Changing a nanobody against a cupin protein

The target is a cupin domain-containing protein from Gammaproteobacteria, possibly a single domain of it: MLLWEMISHLKADFPYTGLVNMSAPVWQVFDLDQLIEKAHKGDVDYEEFLSVPTMSCGIYYLKAGSKDMQGYHDEDELYVVLEGSGRLRVGQEDRAVKPGAVLFVRASEDHAFFEIEEDMTMLVLFAAQASGLH

The starting binder is a nanobody, numbered straight along its chain: EVQLVESGGGVVQPGGSLRLSCVASRITVEDHAMAWYRQTPGNQRDWLATIARGGRMYYADSVKGRFTVSRDNAKNTVYLQMNSLRPEDTALYYCRDLINDYWGQGTLVTVSS

The predicted pose of the binder on its target:
């Protein structure tokens, strides 16, 4: 790959392609309030902000009275409840959840948030490698 | 830079079905949460559905039970299957990559009686 040819393409607003990949940054900083604001403004259930080979992270936002209709997934999940209140069901058990709760659900376990009394905002982490539990 | 190309829009009668496609380049759709939105004139874009890493799917209440998001990783393509279409589903439909916040140019769906 010729560096001069890549530079010439930059003058035409052409994105970099074929360059030697720089390693991903060893660290990143996210502003949680900005992530929450983006998820609320977009009115989306899941606003993903990080995806690397071993994990992904997003903001999970469920309005009061809504149904949590998550599909099948093969990833271990960790939820941190930031705002709101409701209940989490896992299999045949359930419990109330509120801000400060840290919730772990193993891959392939049926679960759903329900009885959402106040709009819930959660940080969610997914462990990609755990999806191999078959 | 990410490129997203939507297709499959068209004119359909109420009660009909359409499947929209979003072909991505310079990202792998399996690795990013990908979403569908729609927009009518004079309004903001409305979120409809998301397919996230691991195949997790999320739907807006207005389309639950009628629309299904899916993907084909081999074709690097995300789909929106739209069933039981209504005149109020008439809109320009967009695909979005949530990580990079890129949008396609949209594909028009018209549902007319």

Nothing here was tested at the bench; all structures and effects on binding are a model's predictions.

Round 1. Binder Y58, in CDR2, lies against target D45, Y46 and Y60. In CDR3, R96 forms a salt bridge with target E47 while sitting near the like-charged K38, and L98 rests on E47. Is it true that Y58E+R96L+L98Y would leave binding unaffected?

Result: No, predicted binding drops, and the starting design remains the parent, the best so far. The model cannot place the variant reliably. Losing an aromatic ring and a salt bridge could both hurt, but the changes cannot be judged separately here.

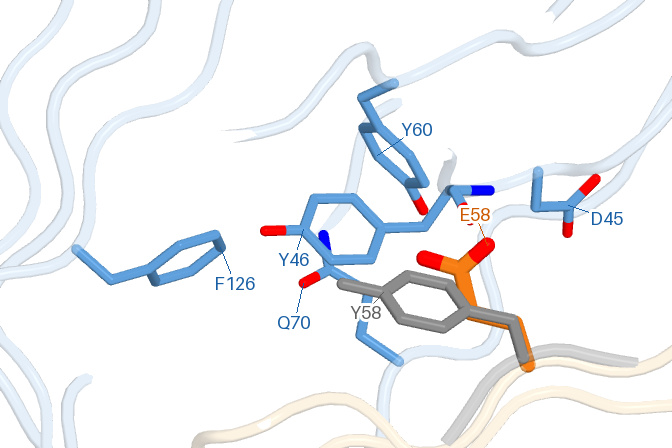
Y58E laid onto the parent's pose near target D45, Y46 and Y60, with the old side chain gray, the new one orange and target residues blue. These views use one predicted model apiece and draw its polar contacts as dashes; the text counts only contacts that most of the models share.

Round 2. Binder T50, in CDR2, grazes target Y46, L98 rests on target E47, and D101, in CDR3, pairs with target K38. Is T50I+L98M+D101L predicted to strengthen or weaken binding?

Result: Predicted to weaken it, so the parent stays. No dependable pose emerges. Leucine cannot offer lysine an opposite charge, which may be part of the cost.

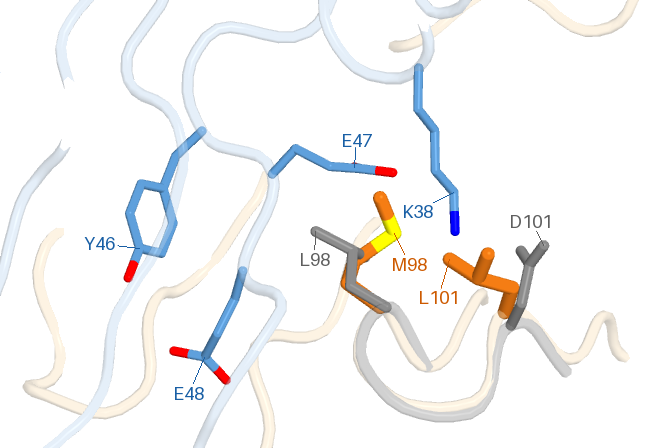
L98M and D101L overlaid on the parent's pose, with target K38, Y46, E47 and E48.

Round 3. In CDR1, binder R26 has no lasting contact and H32 only brushes target E48, while Y58 in CDR2 covers target D45, Y46 and Y60. What is the expected outcome of R26S+H32K+Y58L?

Result: Probably diminished binding, and the changes are dropped. The pose is uncertain. Y58 had the most contact to lose, and leucine lacks its flat face, so that change is a suspect, though an unproven one.

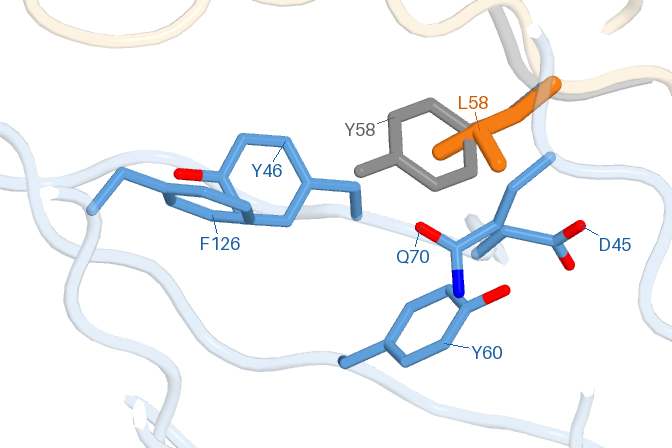
Y58L overlaid on the parent's pose beside target D45, Y46 and Y60.

Round 4. Take binder Y58 alone, with its ring against target D45, Y46 and Y60. Does Y58E show enhanced affinity over the parent?

Result: No, predicted affinity is diminished, and tyrosine stays. This change is enough by itself to leave the model without a trustworthy pose. Glutamate probably suffers both from giving up aromatic packing and from bringing a negative charge near target D45.

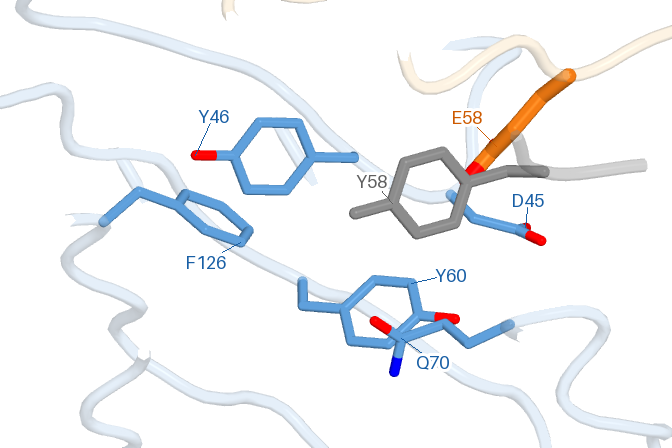
Y58E with target D45, Y46, Y60, Q70 and F126.

Round 5. Binder R56, in CDR2, forms salt bridges with target E48 and E75 and leans on H73 and F126. I99, in CDR3, lies along the target strand from E48 to S51, and D101 pairs with target K38. Does R56K+I99L+D101Q enhance binding?

Result: No, it reduces predicted binding, and the parent is kept. The variant finds no convincing placement. The changes look mild, but leucine branches differently from isoleucine, and glutamine gives up the charge that attracts target K38.

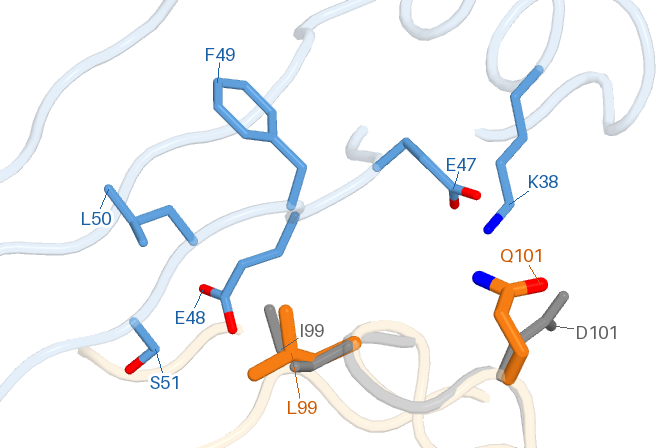
I99L and D101Q overlaid on the parent's pose, with target K38 and E47 through S51.

Round 6. Binder N100, in CDR3, makes no lasting contact with the target. Is it true that N100Y would leave binding unaffected?

Result: No, predicted binding rises, and this variant becomes the parent. Y100 just grazes target M22. An aromatic ring suits a methionine neighbor, but so light a touch does not really explain the gain.

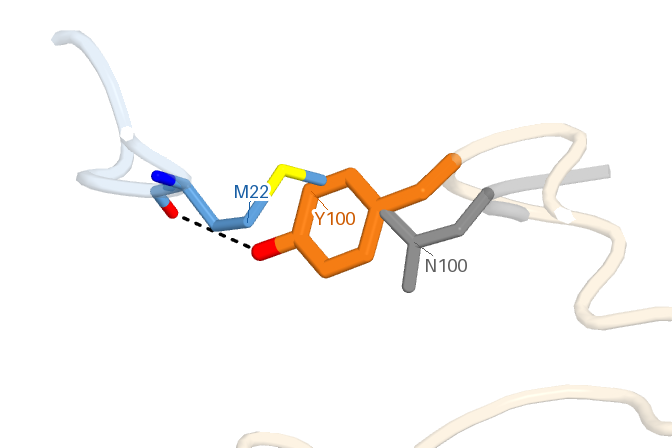
N100Y beside target M22.

Round 7. Binder Y58 lies on target D45, Y46 and Y60, and phenylalanine is the same ring without the hydroxyl. Is Y58F predicted to strengthen or weaken binding?

Result: Predicted to weaken it greatly, so the parent stands. The model offers no reliable pose, and the old contacts do not explain such a cost for one hydroxyl.

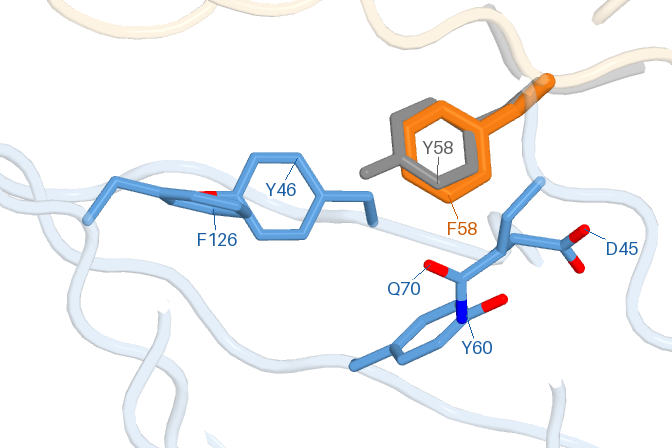
Y58F among target D45, Y46, Y60, Q70 and F126.

Round 8. Binder E30, in CDR1, has no stable contact, Y58 still lies on target D45, Y46 and Y60, and L98 rests on target E47. What is the expected outcome of E30S+Y58F+L98Q?

Result: Probably much improved binding, and all three changes enter the parent. F58 keeps tyrosine's packing partners, Q98 hydrogen-bonds to the backbone of target Y46, and S30 stays out of contact. Since Y58F alone fares badly, the rescue must involve E30S, L98Q or both. Glutamine's amide may anchor CDR3 as leucine cannot, and losing E30 may ease repulsion from an acidic target.

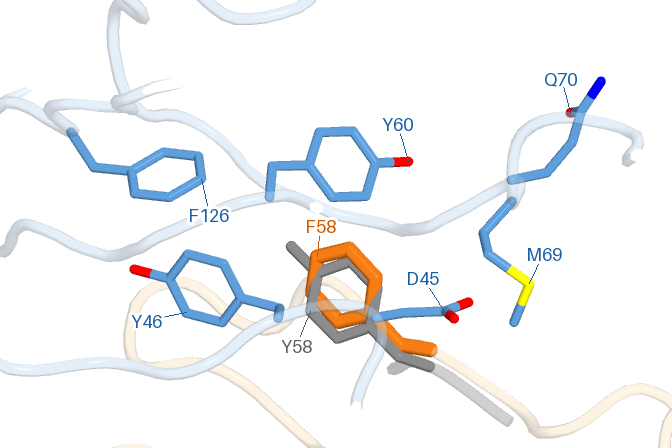
Y58F with target D45, Y46, Y60, M69 and F126.

Round 9. Binder R53, in CDR2, hydrogen-bonds to target S51 and the backbone of V52 and P53, and packs against P53. In this parent, binder R56 hydrogen-bonds to target H73 and Y79 and pairs with E77, while D101 only brushes target K38. Does R53L+R56Y+D101N show enhanced affinity over the parent?

Result: No, predicted affinity is sharply diminished, and none is kept. The pose becomes uncertain. Removing both arginines probably costs hydrogen bonds and the positive charge that suits this acidic surface.

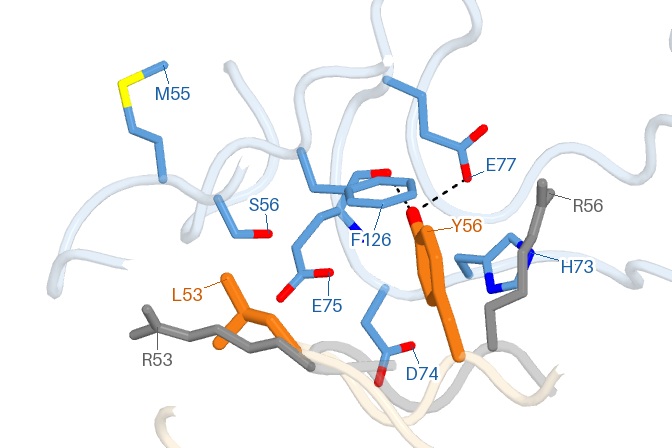
R56Y and R53L near target M55, S56, H73, E75, E77 and F126.

Round 10. Binder R53 holds target S51, V52 and P53. Farther along CDR2, M57 skims target M69 and Y59 skims target D45. Does R53W+M57E+Y59W enhance binding?

Result: No, it greatly reduces predicted binding, and the parent stays. The binder shifts. W53 keeps the bond to target V52 and spreads over target T54 to S56, E75 and F126 to A128, while E57 makes a backbone hydrogen bond with target G71. W59 touches little. However, the bonds from position 53 to target S51 and P53 vanish, and binder F58 leaves target D45. The added surface apparently cannot make up for the disturbed fit.

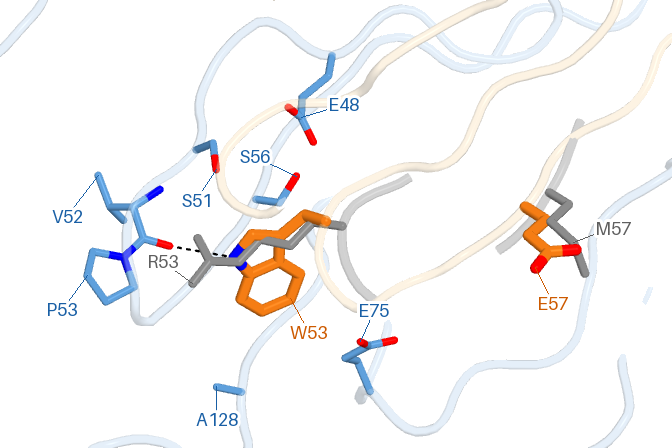
R53W and M57E, with target S51, V52, P53, S56, E75 and A128.

Round 11. Binder R26 grazes target M22, A52 in CDR2 sits on target Y46, and R53 bonds to target S51, V52 and P53. Is it true that R26N+A52T+R53Y would leave binding unaffected?

Result: No, predicted binding drops steeply, and the variant is set aside. The pose moves, N26 makes no lasting contact, and T52 still meets target Y46. Y53 retains only a bond to the backbone of target P53. Tyrosine probably cannot replace arginine's spread of hydrogen-bond donors, though the bulkier threonine may contribute too.

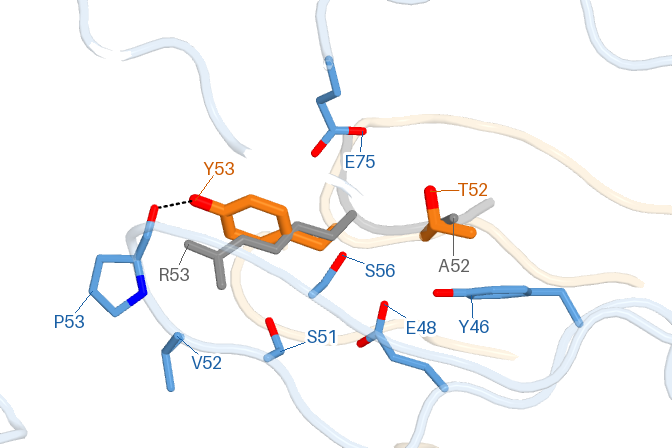
R53Y and A52T, with target Y46, E48, S51, V52 and P53.

Round 12. Binder R56 engages target H73, E77 and Y79, R96 pairs with target E47, and Y102, in CDR3, rests on target T17. Is R56M+R96Y+Y102L predicted to strengthen or weaken binding?

Result: Predicted to weaken it greatly, leaving the parent in place. M56 packs against target H73 and F126 without polar bonds, and Y96 and L102 lose touch with the target. As the binder shifts, its R53 picks up target E75, but its Q98 loses the bond to target Y46. Giving up the salt bridges to target E77 and E47 is a likely cost.

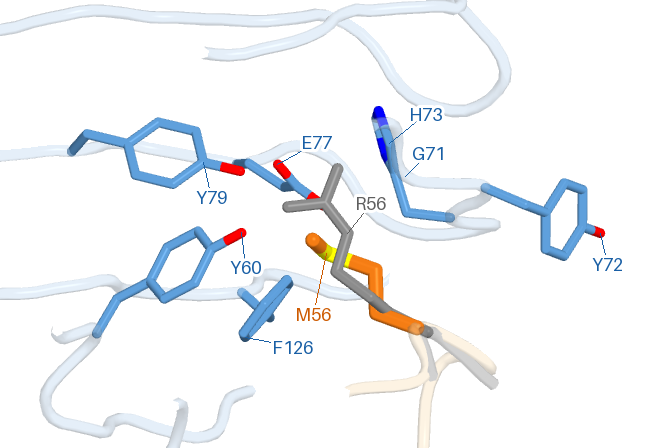
R56M among target H73, E77, Y79 and F126.

Round 13. Consider binder R56 by itself, hydrogen-bonded to target H73 and Y79 and paired with E77. What is the expected outcome of R56G?

Result: Probably diminished binding, so arginine stays. G56 only skims target G71 to H73, and binder R53 stops packing on target P53. This isolated change suggests that the long, positive side chain is useful here.

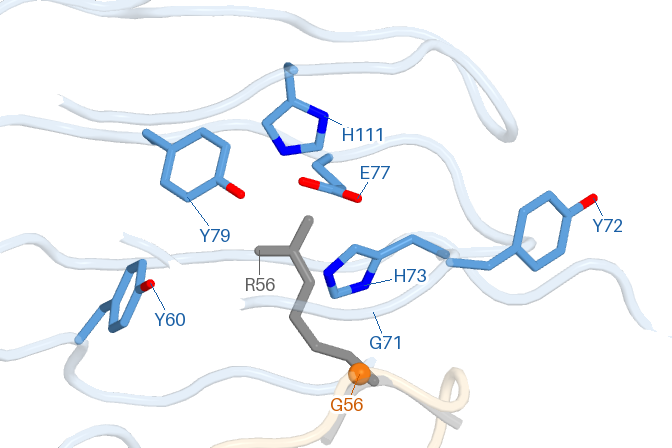
R56G with target G71, Y72, H73, E77 and Y79.

Round 14. In CDR2, binder G54 brushes target H73 and E75, R56 engages target H73, E77 and Y79, and M57 skims target M69. Does G54S+R56K+M57L show enhanced affinity over the parent?

Result: Yes, predicted affinity is enhanced, and this becomes the parent. K56 keeps the salt bridge to target E77, hydrogen-bonds to Q70, Y79 and H111, and packs against H73 and F126. S54 also meets target F126, while L57 has no lasting contact. Binder R53 trades packing on target P53 for a backbone bond to target E48. Lysine's compact tip may suit this polar pocket, but no change is isolated, and R56K also appears in the losing set of round 5.

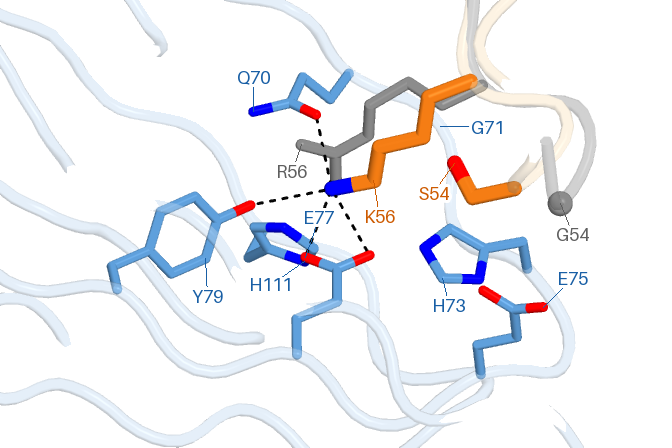
R56K and G54S, with target Q70, H73, E77, Y79 and H111.

Round 15. Binder R53 bonds to target E48, S51, V52 and P53, F58 covers target D45, Y46 and Y60, and I99 lies along target E48 to S51. Does R53Q+F58G+I99T enhance binding?

Result: No, it sharply reduces predicted binding, and the parent is retained. No credible pose remains. Each change shrinks a well-connected side chain, so the losses may add up.

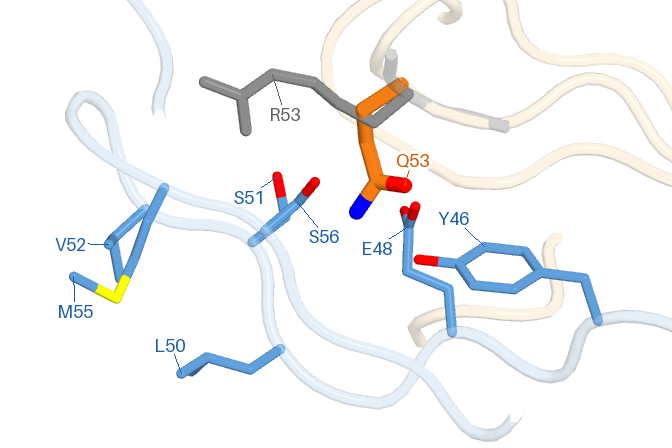
R53Q overlaid on the parent's pose, with target E48, S51, V52 and S56.

Round 16. Binder F58 rests against target D45, Y46 and Y60. Is it true that F58W would leave binding unaffected?

Result: No, predicted binding drops, and phenylalanine stays. W58 keeps those partners and adds a hydrogen bond to target Y60, and binder S54 reaches target E75. Yet binder R53 loses its bonds to target E48 and P53 and its packing on target S56. The larger ring may nudge CDR2, gaining locally at a neighbor's expense.

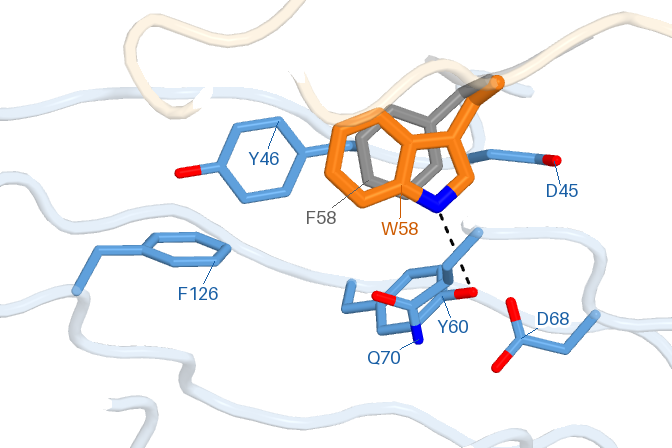
F58W with target D45, Y46, Y60, Q70 and F126.

The best design is that of round 14, carrying E30S+G54S+R56K+M57L+Y58F+L98Q+N100Y. It has a confidently modelled interface and is predicted to bind far better than the start: EVQLVESGGGVVQPGGSLRLSCVASRITVSDHAMAWYRQTPGNQRDWLATIARSGKLFYADSVKGRFTVSRDNAKNTVYLQMNSLRPEDTALYYCRDQIYDYWGQGTLVTVSS

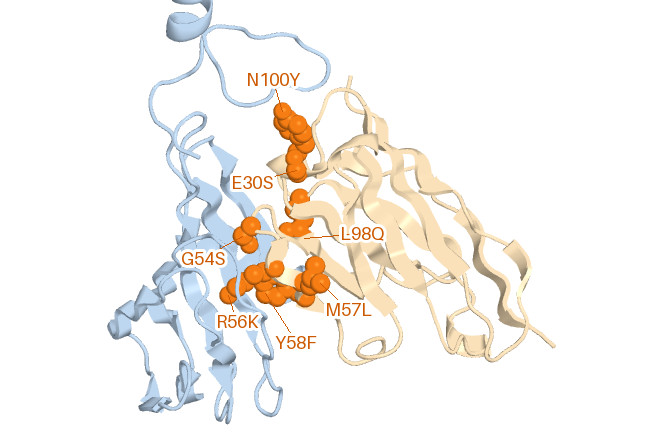
The final complex, with the target pale blue, the binder pale orange and the changed side chains as orange spheres.

What does this target want? Along its stretch from V44 to P53, the predictions favor backbone hydrogen bonds from binder D31 and A33, packing from W47, A52 and I99, and a polar Q98 reaching the backbone of target Y46. They favor arginine at binder 53, bonding to target S51, V52 and P53, and a long positive side chain at 56, lysine in the best design, facing target E77, Y79 and H111. Binder 58 appears to need a single aromatic ring against target D45, Y46 and Y60, with phenylalanine succeeding only alongside E30S+L98Q. The best design also keeps the salt bridges from binder R96 to target E47 and from binder D101 to target K38, and carries Y100, whose predicted benefit is unexplained.

The predictions argue against glutamate or tryptophan at binder 58 and glycine at 56. Replacing R53, R96, I99 or D101 also looks risky, though those changes are only ever tried in combination. Above all, they disfavor buying new contacts at the price of the hydrogen bonds and charge pairs already in place.